The target is the CRISPR type III-B/RAMP module-associated protein Cmr5, from a Chloroflexota bacterium.

Target sequence (possibly one domain of the protein): MNNLDKRAAQTAQKIVAQTLESKSSEVDNLATKALGVLQAQGVYAATLFLYSRTGKADKAIAPVIRGELLNLVPPLAPGATAPADEAQAALSFVTEHIAGDLDTLLLVKQVWEQTLIYVRYGAKARG

Starting antibody Fv, numbered sequentially along each chain: VH: EVQLQQSGPELVKPGASVKISCKASGYTFTSYYMNWVKQSHGKNLEWIGLINPADGLTRYNQKFKGKATLTVDKSSRTAYMELLSLTSEDSAVYYCARALSINRGFDVWGAGTTVTVSS VL: DIQMTQTTSSLSASLGDRVTISCRASQDVLDSLHWYQQKPDGTVNLLIFYADRLQSGVPSRFSGSGSGTDYSLTISNLEQEDIATYFCQQTATRHFTFGGGTKLEIK

A model of the two together, with the target as the first chain:
């Protein structure tokens, strides 16, 4: 397992372990939706999506997912520090540290995609 | 300057309850999770739970469910922890501590509130 | 629950020394491991988060290392202000846990 794939797998394991009080189907569902937004519309849109959840189940899960995804970024973007858990701060972080450099953007999108895929499988496996 | 100002020491009798406050200043109160930690015998740290001030979402250590209740008042930027049915085992120093995200380290701590339960 | 063990409860060192404090988890904590300094007056500071990331404003003589179940905090060039008790904490699971602490004294 390469370094980026290992980090995605470890991050997904943390997300699954931190959402044990939520139904596995709810975790799988939110991860699936976030992955779809990420793939169709990119990192900024996926970030916005994870801050826009209003349902009770999603409000319990989304903070774990977005927190861990944002934590993957600083090692890929030198000088970056993780933002406060607030939509404006997180979106500004994306534009300032990710969107302006194509190599960083592609790496972040890749590791976030792989992480969300692993979250879906991990949620299903835990039952 | 970022600060968490906790209420003063409490001397209470067994069976009573106590409500500890933690007033935040110098930052946007709703942007950080508030955690509560118990320190027994000046050494052992136990995580009690957390609350998101933005929406009131809570997560508790199962050991403290029924013992502790976490709330916030956004208008006064104050977090509260209420401890119920106190026993001598609840005598400890209680800290509030903020975190940038739900599973991040706690970057600012209050000074602690000493609770002493004695008959 | 994940047990966090700091086997050395007390440690004595001289000014200028390099000191290493160990923390062991009962299972893999996936680098979700944080280090805190509690000063004698009770003040608690975050030093290191996510195993090896230095908190803003913390001197570079503090560093973290390790992975899996074994983690370390290193203080290079020990200074008088480093007298404190040091705690590790994991946040890999929904139930956060702390180590028992290591008290550092200057001899």
């Amino acid at each position: 397992m390469n370094n980026l794939d290992k980090r995605a797998a470890q991050t997904a394991q943390k997300i699954v372990a931190q959402t044990l009080e939520s139904k596995s189907s709810e975790v799988d569902n939110l991860a699936t939706k976030a992955l779809g937004v990420l793939q169709a519309q990119g990192v900024y849109a996926a970030t916005l999506f994870l801050y826009s959840r209003t349902g009770k189940a999603d409000k319990a899960i989304a903070p774990v997912i977005r927190g861990e995804l944002l934590n993957l970024v600083p090692p890929l973007a030198p000088g970056a520090t993780a933002p406060a858990d607030e939509a404006q701060a997180a979106l500004s972080f994306v534009t300032e540290h990710i969107a302006g450099d194509l190599d960083t953007l592609l790496l972040v999108k890749q590791v976030w995609e792989q992480t969300l895929i692993y979250v879906r499988y991990g949620a299903k496996a835990r039952g | 300057e970022v600060q968490l100002q906790q209420s003063g020491p409490e001397l209470v009798k067994p069976g009573a309850s106590v409500k500890i406050s933690c007033k935040a200043s110098g930052y946007t109160f709703t942007s950080y999770y508030m955690n509560w930690v118990k320190q027994s015998h000046g050494k052992n740290l136990e995580w009690i739970g957390l609350i998101n001030p933005a929406d009131g979402l809570t997560r508790y250590n199962q050991k403290f469910k029924g013992k502790a209740t976490l709330t916030v008042d956004k208008s006064s930027r104050t977090a509260y922890m209420e401890l119920l049915s106190l026993t001598s085992e609840d005598s400890a120093v209680y800290y509030c501590a903020r975190a940038l995200s739900i599973n991040r380290g706690f970057d600012v701590w209050g000074a602690g509130t000493t609770v002493t339960v004695s008959s | 629950d994940i047990q966090m063990t700091q086997t050395t409860s007390s440690l004595s060192a001289s000014l200028g020394d390099r000191v290493t404090i160990s923390c062991r988890a009962s299972q893999d904590v996936l680098d979700s491991l944080h280090w805190y300094q509690q000063k004698p007056d009770g003040t608690v500071n975050l030093l290191i988060f996510y195993a090896d990331r230095l908190q803003s404003g913390v001197p570079s003589r503090f560093s973290g290392s390790g992975s899996g179940t074994d983690y370390s905090l290193t203080i290079s060039n020990l200074e008088q202000e480093d007298i404190a008790t040091y705690f590790c904490q994991q946040t890999a699971t929904r139930h956060f846990t702390f180590g028992g602490g290591t008290k550092l004294e200057i001899k």

All structures and outcomes here are predictions from a model, and none has been checked by experiment.

Q: Round 1 makes the mutation heavy-chain Y33→E, in CDR-H1. The tyrosine hydrogen-bonds to the target's D85, a loop residue, and also rests against it. How does glutamate fare?

A: It is strongly disfavored by the calculation, and the starting design remains the current lead. The model cannot place the variant on the target with confidence. Glutamate probably sets one negative charge against another, while giving up both the ring and the hydroxyl that can donate a hydrogen bond.

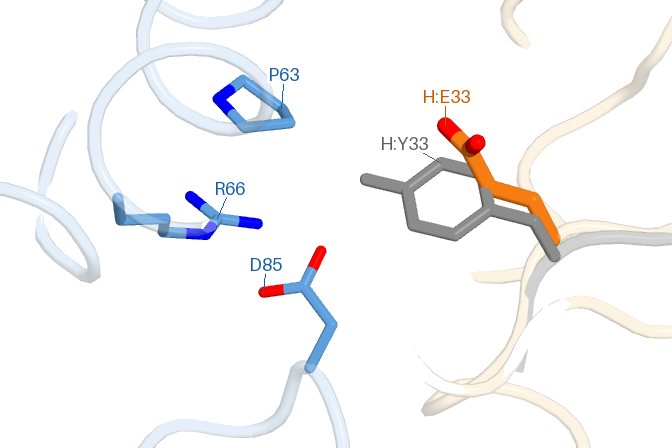
Heavy-chain Y33→E laid onto the earlier design's pose, with the old side chain in gray, the new one in orange and target residues P63, R66 and D85 in blue. Throughout, dashed lines are the polar contacts of just the one model drawn; the text counts only contacts that most of the models share.

Q: Light-chain S32, in CDR-L1, forms a hydrogen bond with K14 on a target helix. What happens with S32→R in round 2?

A: The calculation strongly disfavors it, so serine stays. No reliable binding arrangement emerges. Arginine is long and positively charged, and it likely both crowds this spot and repels the lysine.

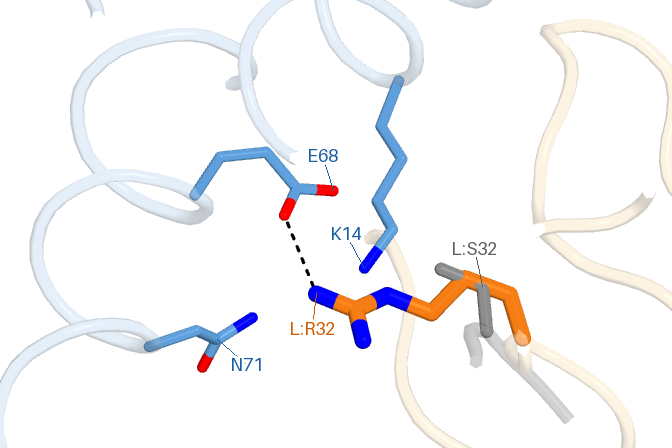
Light-chain S32→R, with target residues K14, E68 and N71.

Q: Round 3 tries light-chain L30→F, also in CDR-L1. The leucine lies against the target's Q10, Q13 and K14, and its backbone hydrogen-bonds to K14. What does an aromatic ring do here?

A: The mutation is favored, and the variant becomes the current lead. Phenylalanine touches the same residues, although the backbone hydrogen bond is not seen in this model. Its broad, flat face may cover the carbon-rich stretches of the glutamine and lysine side chains better than leucine does.

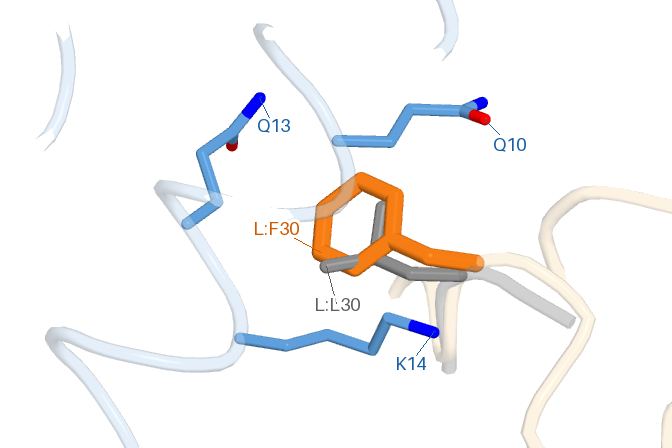
Light-chain L30→F, with target residues Q10, Q13 and K14.

Q: In CDR-L3, light-chain A92 sits against the target's K14. What comes of removing its methyl group with A92→G in round 4?

A: This change is heavily disfavored and is dropped. The model no longer settles on a trustworthy complex. Glycine offers the lysine no side chain to lean on, and it may also make the antibody loop too flexible.

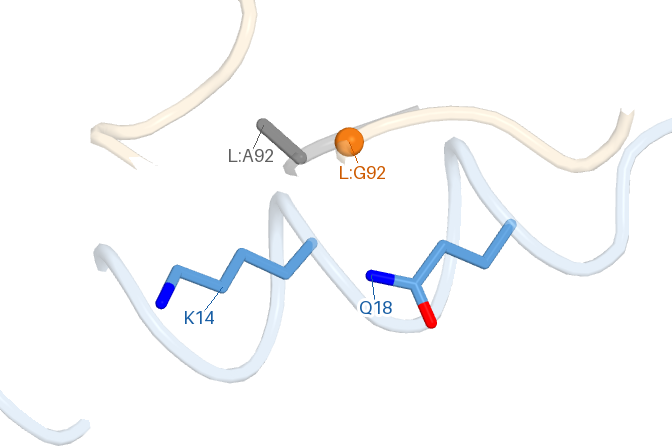
Light-chain A92→G, with target residues K14 and Q18.

Q: Round 5 tests light-chain A92→S, adding a hydroxyl to that same methyl beside the target's K14. How does it compare with the current lead?

A: The calculation disfavors it, and alanine is kept. Serine still touches K14. Elsewhere, heavy-chain Y32 gains contact with the target's A84 and light-chain F30 recovers the backbone bond to K14, while light-chain R94 loses contact with the target's Q18. These mixed shifts give no clear explanation, but the glycine and serine results together suggest a preference for a small nonpolar side chain.

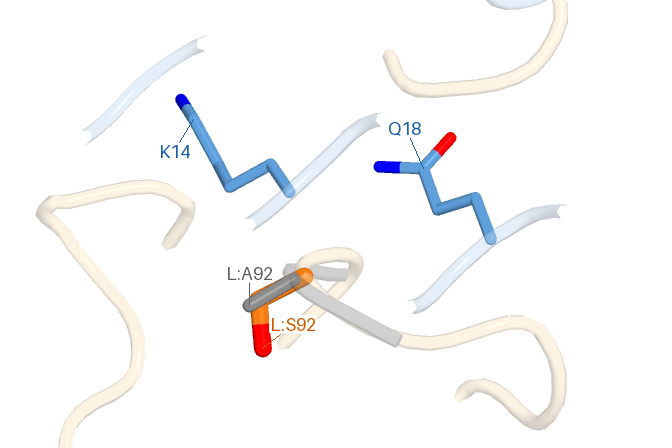
Light-chain A92→S, with target residues K14 and Q18.

Q: Heavy-chain Y33 both hydrogen-bonds to the target's D85 and lies against it. What is the result of Y33→H in round 6?

A: Histidine is disfavored, leaving the current lead unchanged. It keeps a hydrogen bond to D85 but loses the close packing, and heavy-chain I102 parts from the target's P63. The hydrogen bond alone seems insufficient, so tyrosine's larger ring probably matters too.

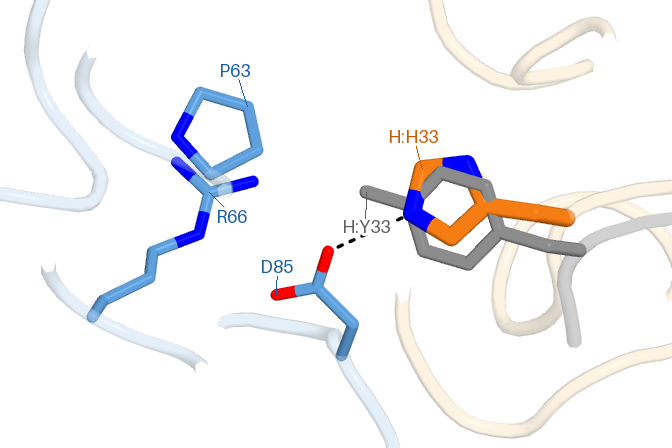
Heavy-chain Y33→H, with target residues P63, R66 and D85.

Q: Round 7 turns to CDR-H3, where heavy-chain L100 presses against P83 and A84 in the target loop. What does L100→A do?

A: It is strongly favored by the calculation and joins light-chain F30 in the current lead. Alanine gives up those contacts, but its backbone hydrogen-bonds with the backbone of the target's D85, an interaction the starting design also had. Heavy-chain Y32 now meets the target's A84, heavy-chain R104 bonds to the backbone of target A82, and light-chain R53 reaches target P75. Leucine's bulk may have kept the surfaces from settling together, so a residue that makes contacts can still be in the way.

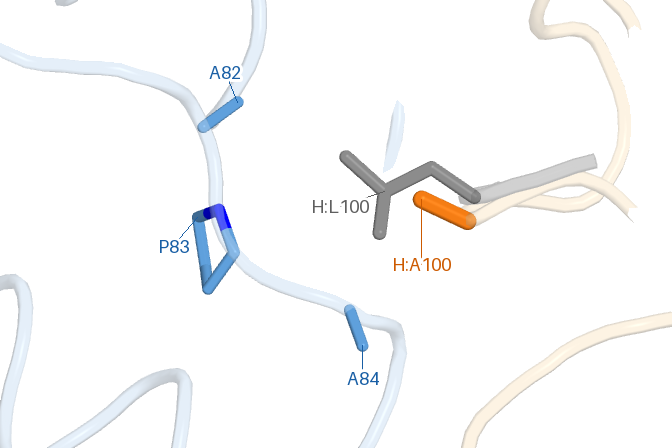
Heavy-chain L100→A, with target residues A82, P83 and A84.

Q: Heavy-chain F106, further along CDR-H3, has no consistent contact with the target. How does round 8's F106→L turn out?

A: It is neither favored nor disfavored, and the current lead keeps phenylalanine. Leucine makes no lasting contact either. Exchanging one hydrophobic residue for another away from the target presumably leaves the binding surface much as it was.

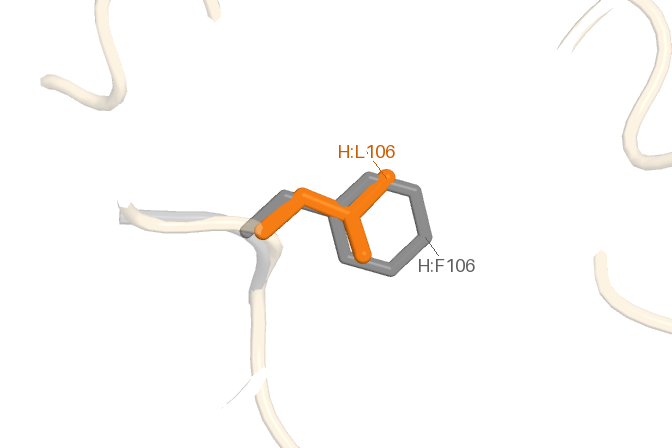
Heavy-chain F106→L, with no target residue close enough to be drawn.

Q: Light-chain R53, in CDR-L2, hydrogen-bonds to the target's N71 and lies against P75. Round 9 makes R53→L. What follows?

A: The calculation weighs heavily against leucine, and arginine stays. Leucine has no stable contact with the target, and a new hydrogen bond from light-chain Y50 to N71 does not make up for that. The position appears to need arginine's combination of reach and a polar tip.

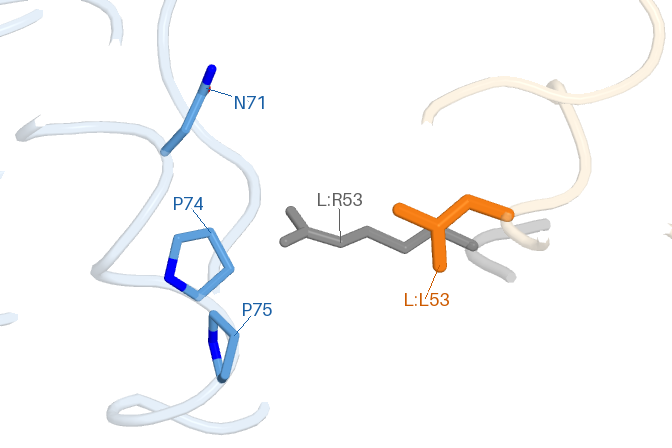
Light-chain R53→L, with target residues N71, P74 and P75.

Q: In CDR-H3, heavy-chain R104 touches the target's A82 and hydrogen-bonds to its backbone. What is the effect of R104→S in round 10?

A: Serine is favored and is carried forward, alongside heavy-chain A100 and light-chain F30. It makes no persistent contact with the target, so the contacts do not explain the gain. One possibility is that pinning down and partly burying a flexible, charged arginine cost more than its interactions returned.

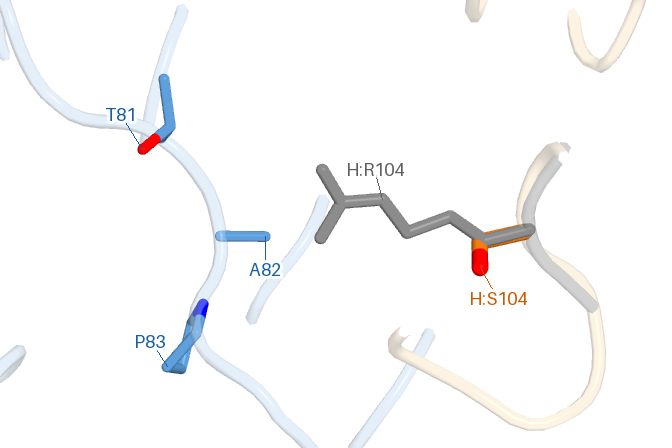
Heavy-chain R104→S, with target residues T81, A82 and P83.

Q: Round 11 tries light-chain S32→T, adding a methyl group to the serine that hydrogen-bonds with the target's K14. How is it received?

A: It is strongly disfavored, and serine remains. Threonine keeps the bond to K14, but light-chain F30 loses its backbone bond to that lysine, which is present in the current lead. With the arginine result, this suggests there is little room for anything larger than serine.

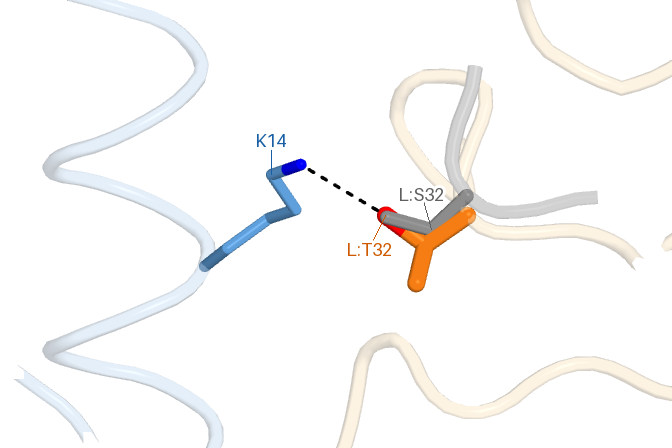
Light-chain S32→T, with target residue K14.

Q: The backbone of light-chain T91, in CDR-L3, hydrogen-bonds to the target's Q18. What happens when round 12 changes the side chain with T91→D?

A: The calculation disfavors it by a wide margin, so the mutation is discarded. Aspartate only grazes Q18, and heavy-chain N103 trades its packing against Q18 for a hydrogen bond. Heavy-chain S31 loses its backbone bond with the target's D85, and heavy-chain I102 loses contact with target V64. Such scattered changes suggest that the new charge disturbs the antibody's loops and shifts how it sits.

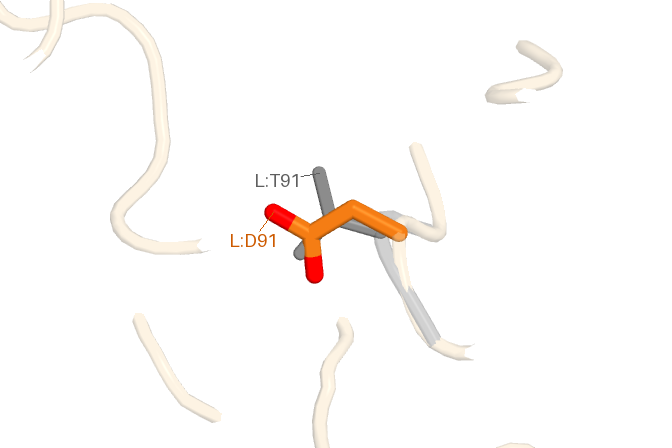
Light-chain T91→D, with no target residue close enough to be drawn.

Q: Heavy-chain N103, in CDR-H3, rests against the target's Q18. How does N103→T do in round 13?

A: Threonine is disfavored by the calculation, and the current lead holds. It still touches Q18 and adds a hydrogen bond to the target's E68, so the contacts do not account for the decline. Its branched side chain may suit the loop's shape less well.

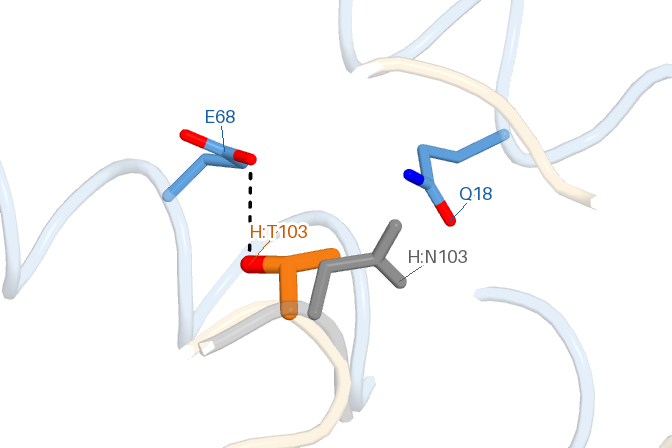
Heavy-chain N103→T, with target residues Q18 and E68.

Q: Round 14 tests heavy-chain Y33→N, replacing the tyrosine that covers and hydrogen-bonds to the target's D85. What does the amide achieve?

A: It is strongly disfavored, and tyrosine is retained. Asparagine hardly reaches D85. Glutamate, histidine and asparagine are all shorter than tyrosine and lack its large ring, which may be why none matches it.

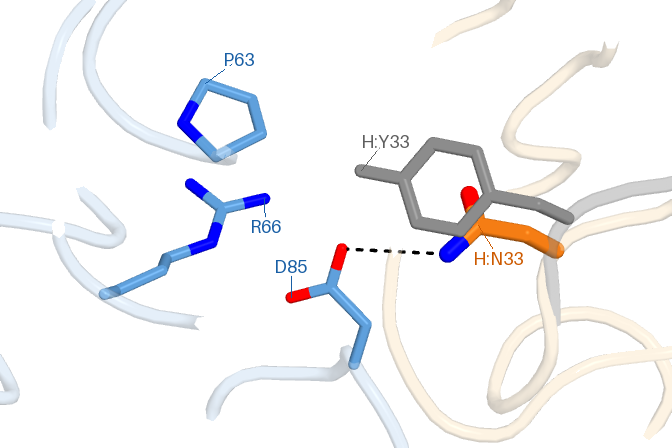
Heavy-chain Y33→N, with target residues P63, R66 and D85.

The best design overall carries light-chain L30→F, heavy-chain L100→A and heavy-chain R104→S. The calculation strongly favors it over the starting design and models its interface with confidence.

Final sequence: VH: EVQLQQSGPELVKPGASVKISCKASGYTFTSYYMNWVKQSHGKNLEWIGLINPADGLTRYNQKFKGKATLTVDKSSRTAYMELLSLTSEDSAVYYCARAASINSGFDVWGAGTTVTVSS VL: DIQMTQTTSSLSASLGDRVTISCRASQDVFDSLHWYQQKPDGTVNLLIFYADRLQSGVPSRFSGSGSGTDYSLTISNLEQEDIATYFCQQTATRHFTFGGGTKLEIK

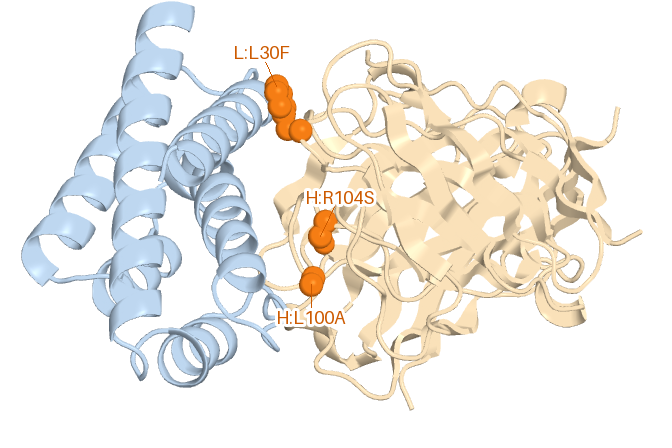
The whole final complex, with the target in pale blue, the antibody in pale orange and the side chains that differ from the start as orange spheres.

At the target loop around D85, the predictions favor a large ring with a hydrogen-bond donor, supplied by heavy-chain Y33. They also favor small residues at heavy-chain 100 and 104, with the backbones of heavy-chain S31 and A100 bonding to D85.

Along the target helix from Q10 to Q18, they favor an aromatic face at light-chain 30, a small hydroxyl at light-chain 32 and a methyl at light-chain 92, all meeting K14. Light-chain T91 and heavy-chain N103 are best kept at Q18. The target's N71 and P75 appear to want a long side chain with a polar tip, as in light-chain R53.

Other modelled contacts come from positions that were never varied. These include heavy-chain I102 on the target's P63 and V64, and salt bridges from light-chain R94 and heavy-chain framework residue K65 to the target's E21.

The predictions advise against facing D85 or K14 with a like charge, shrinking heavy-chain Y33, enlarging light-chain S32, and placing glycine or serine at light-chain 92 or aspartate at light-chain 91. On this target, an extra hydrogen bond does not by itself improve predicted binding.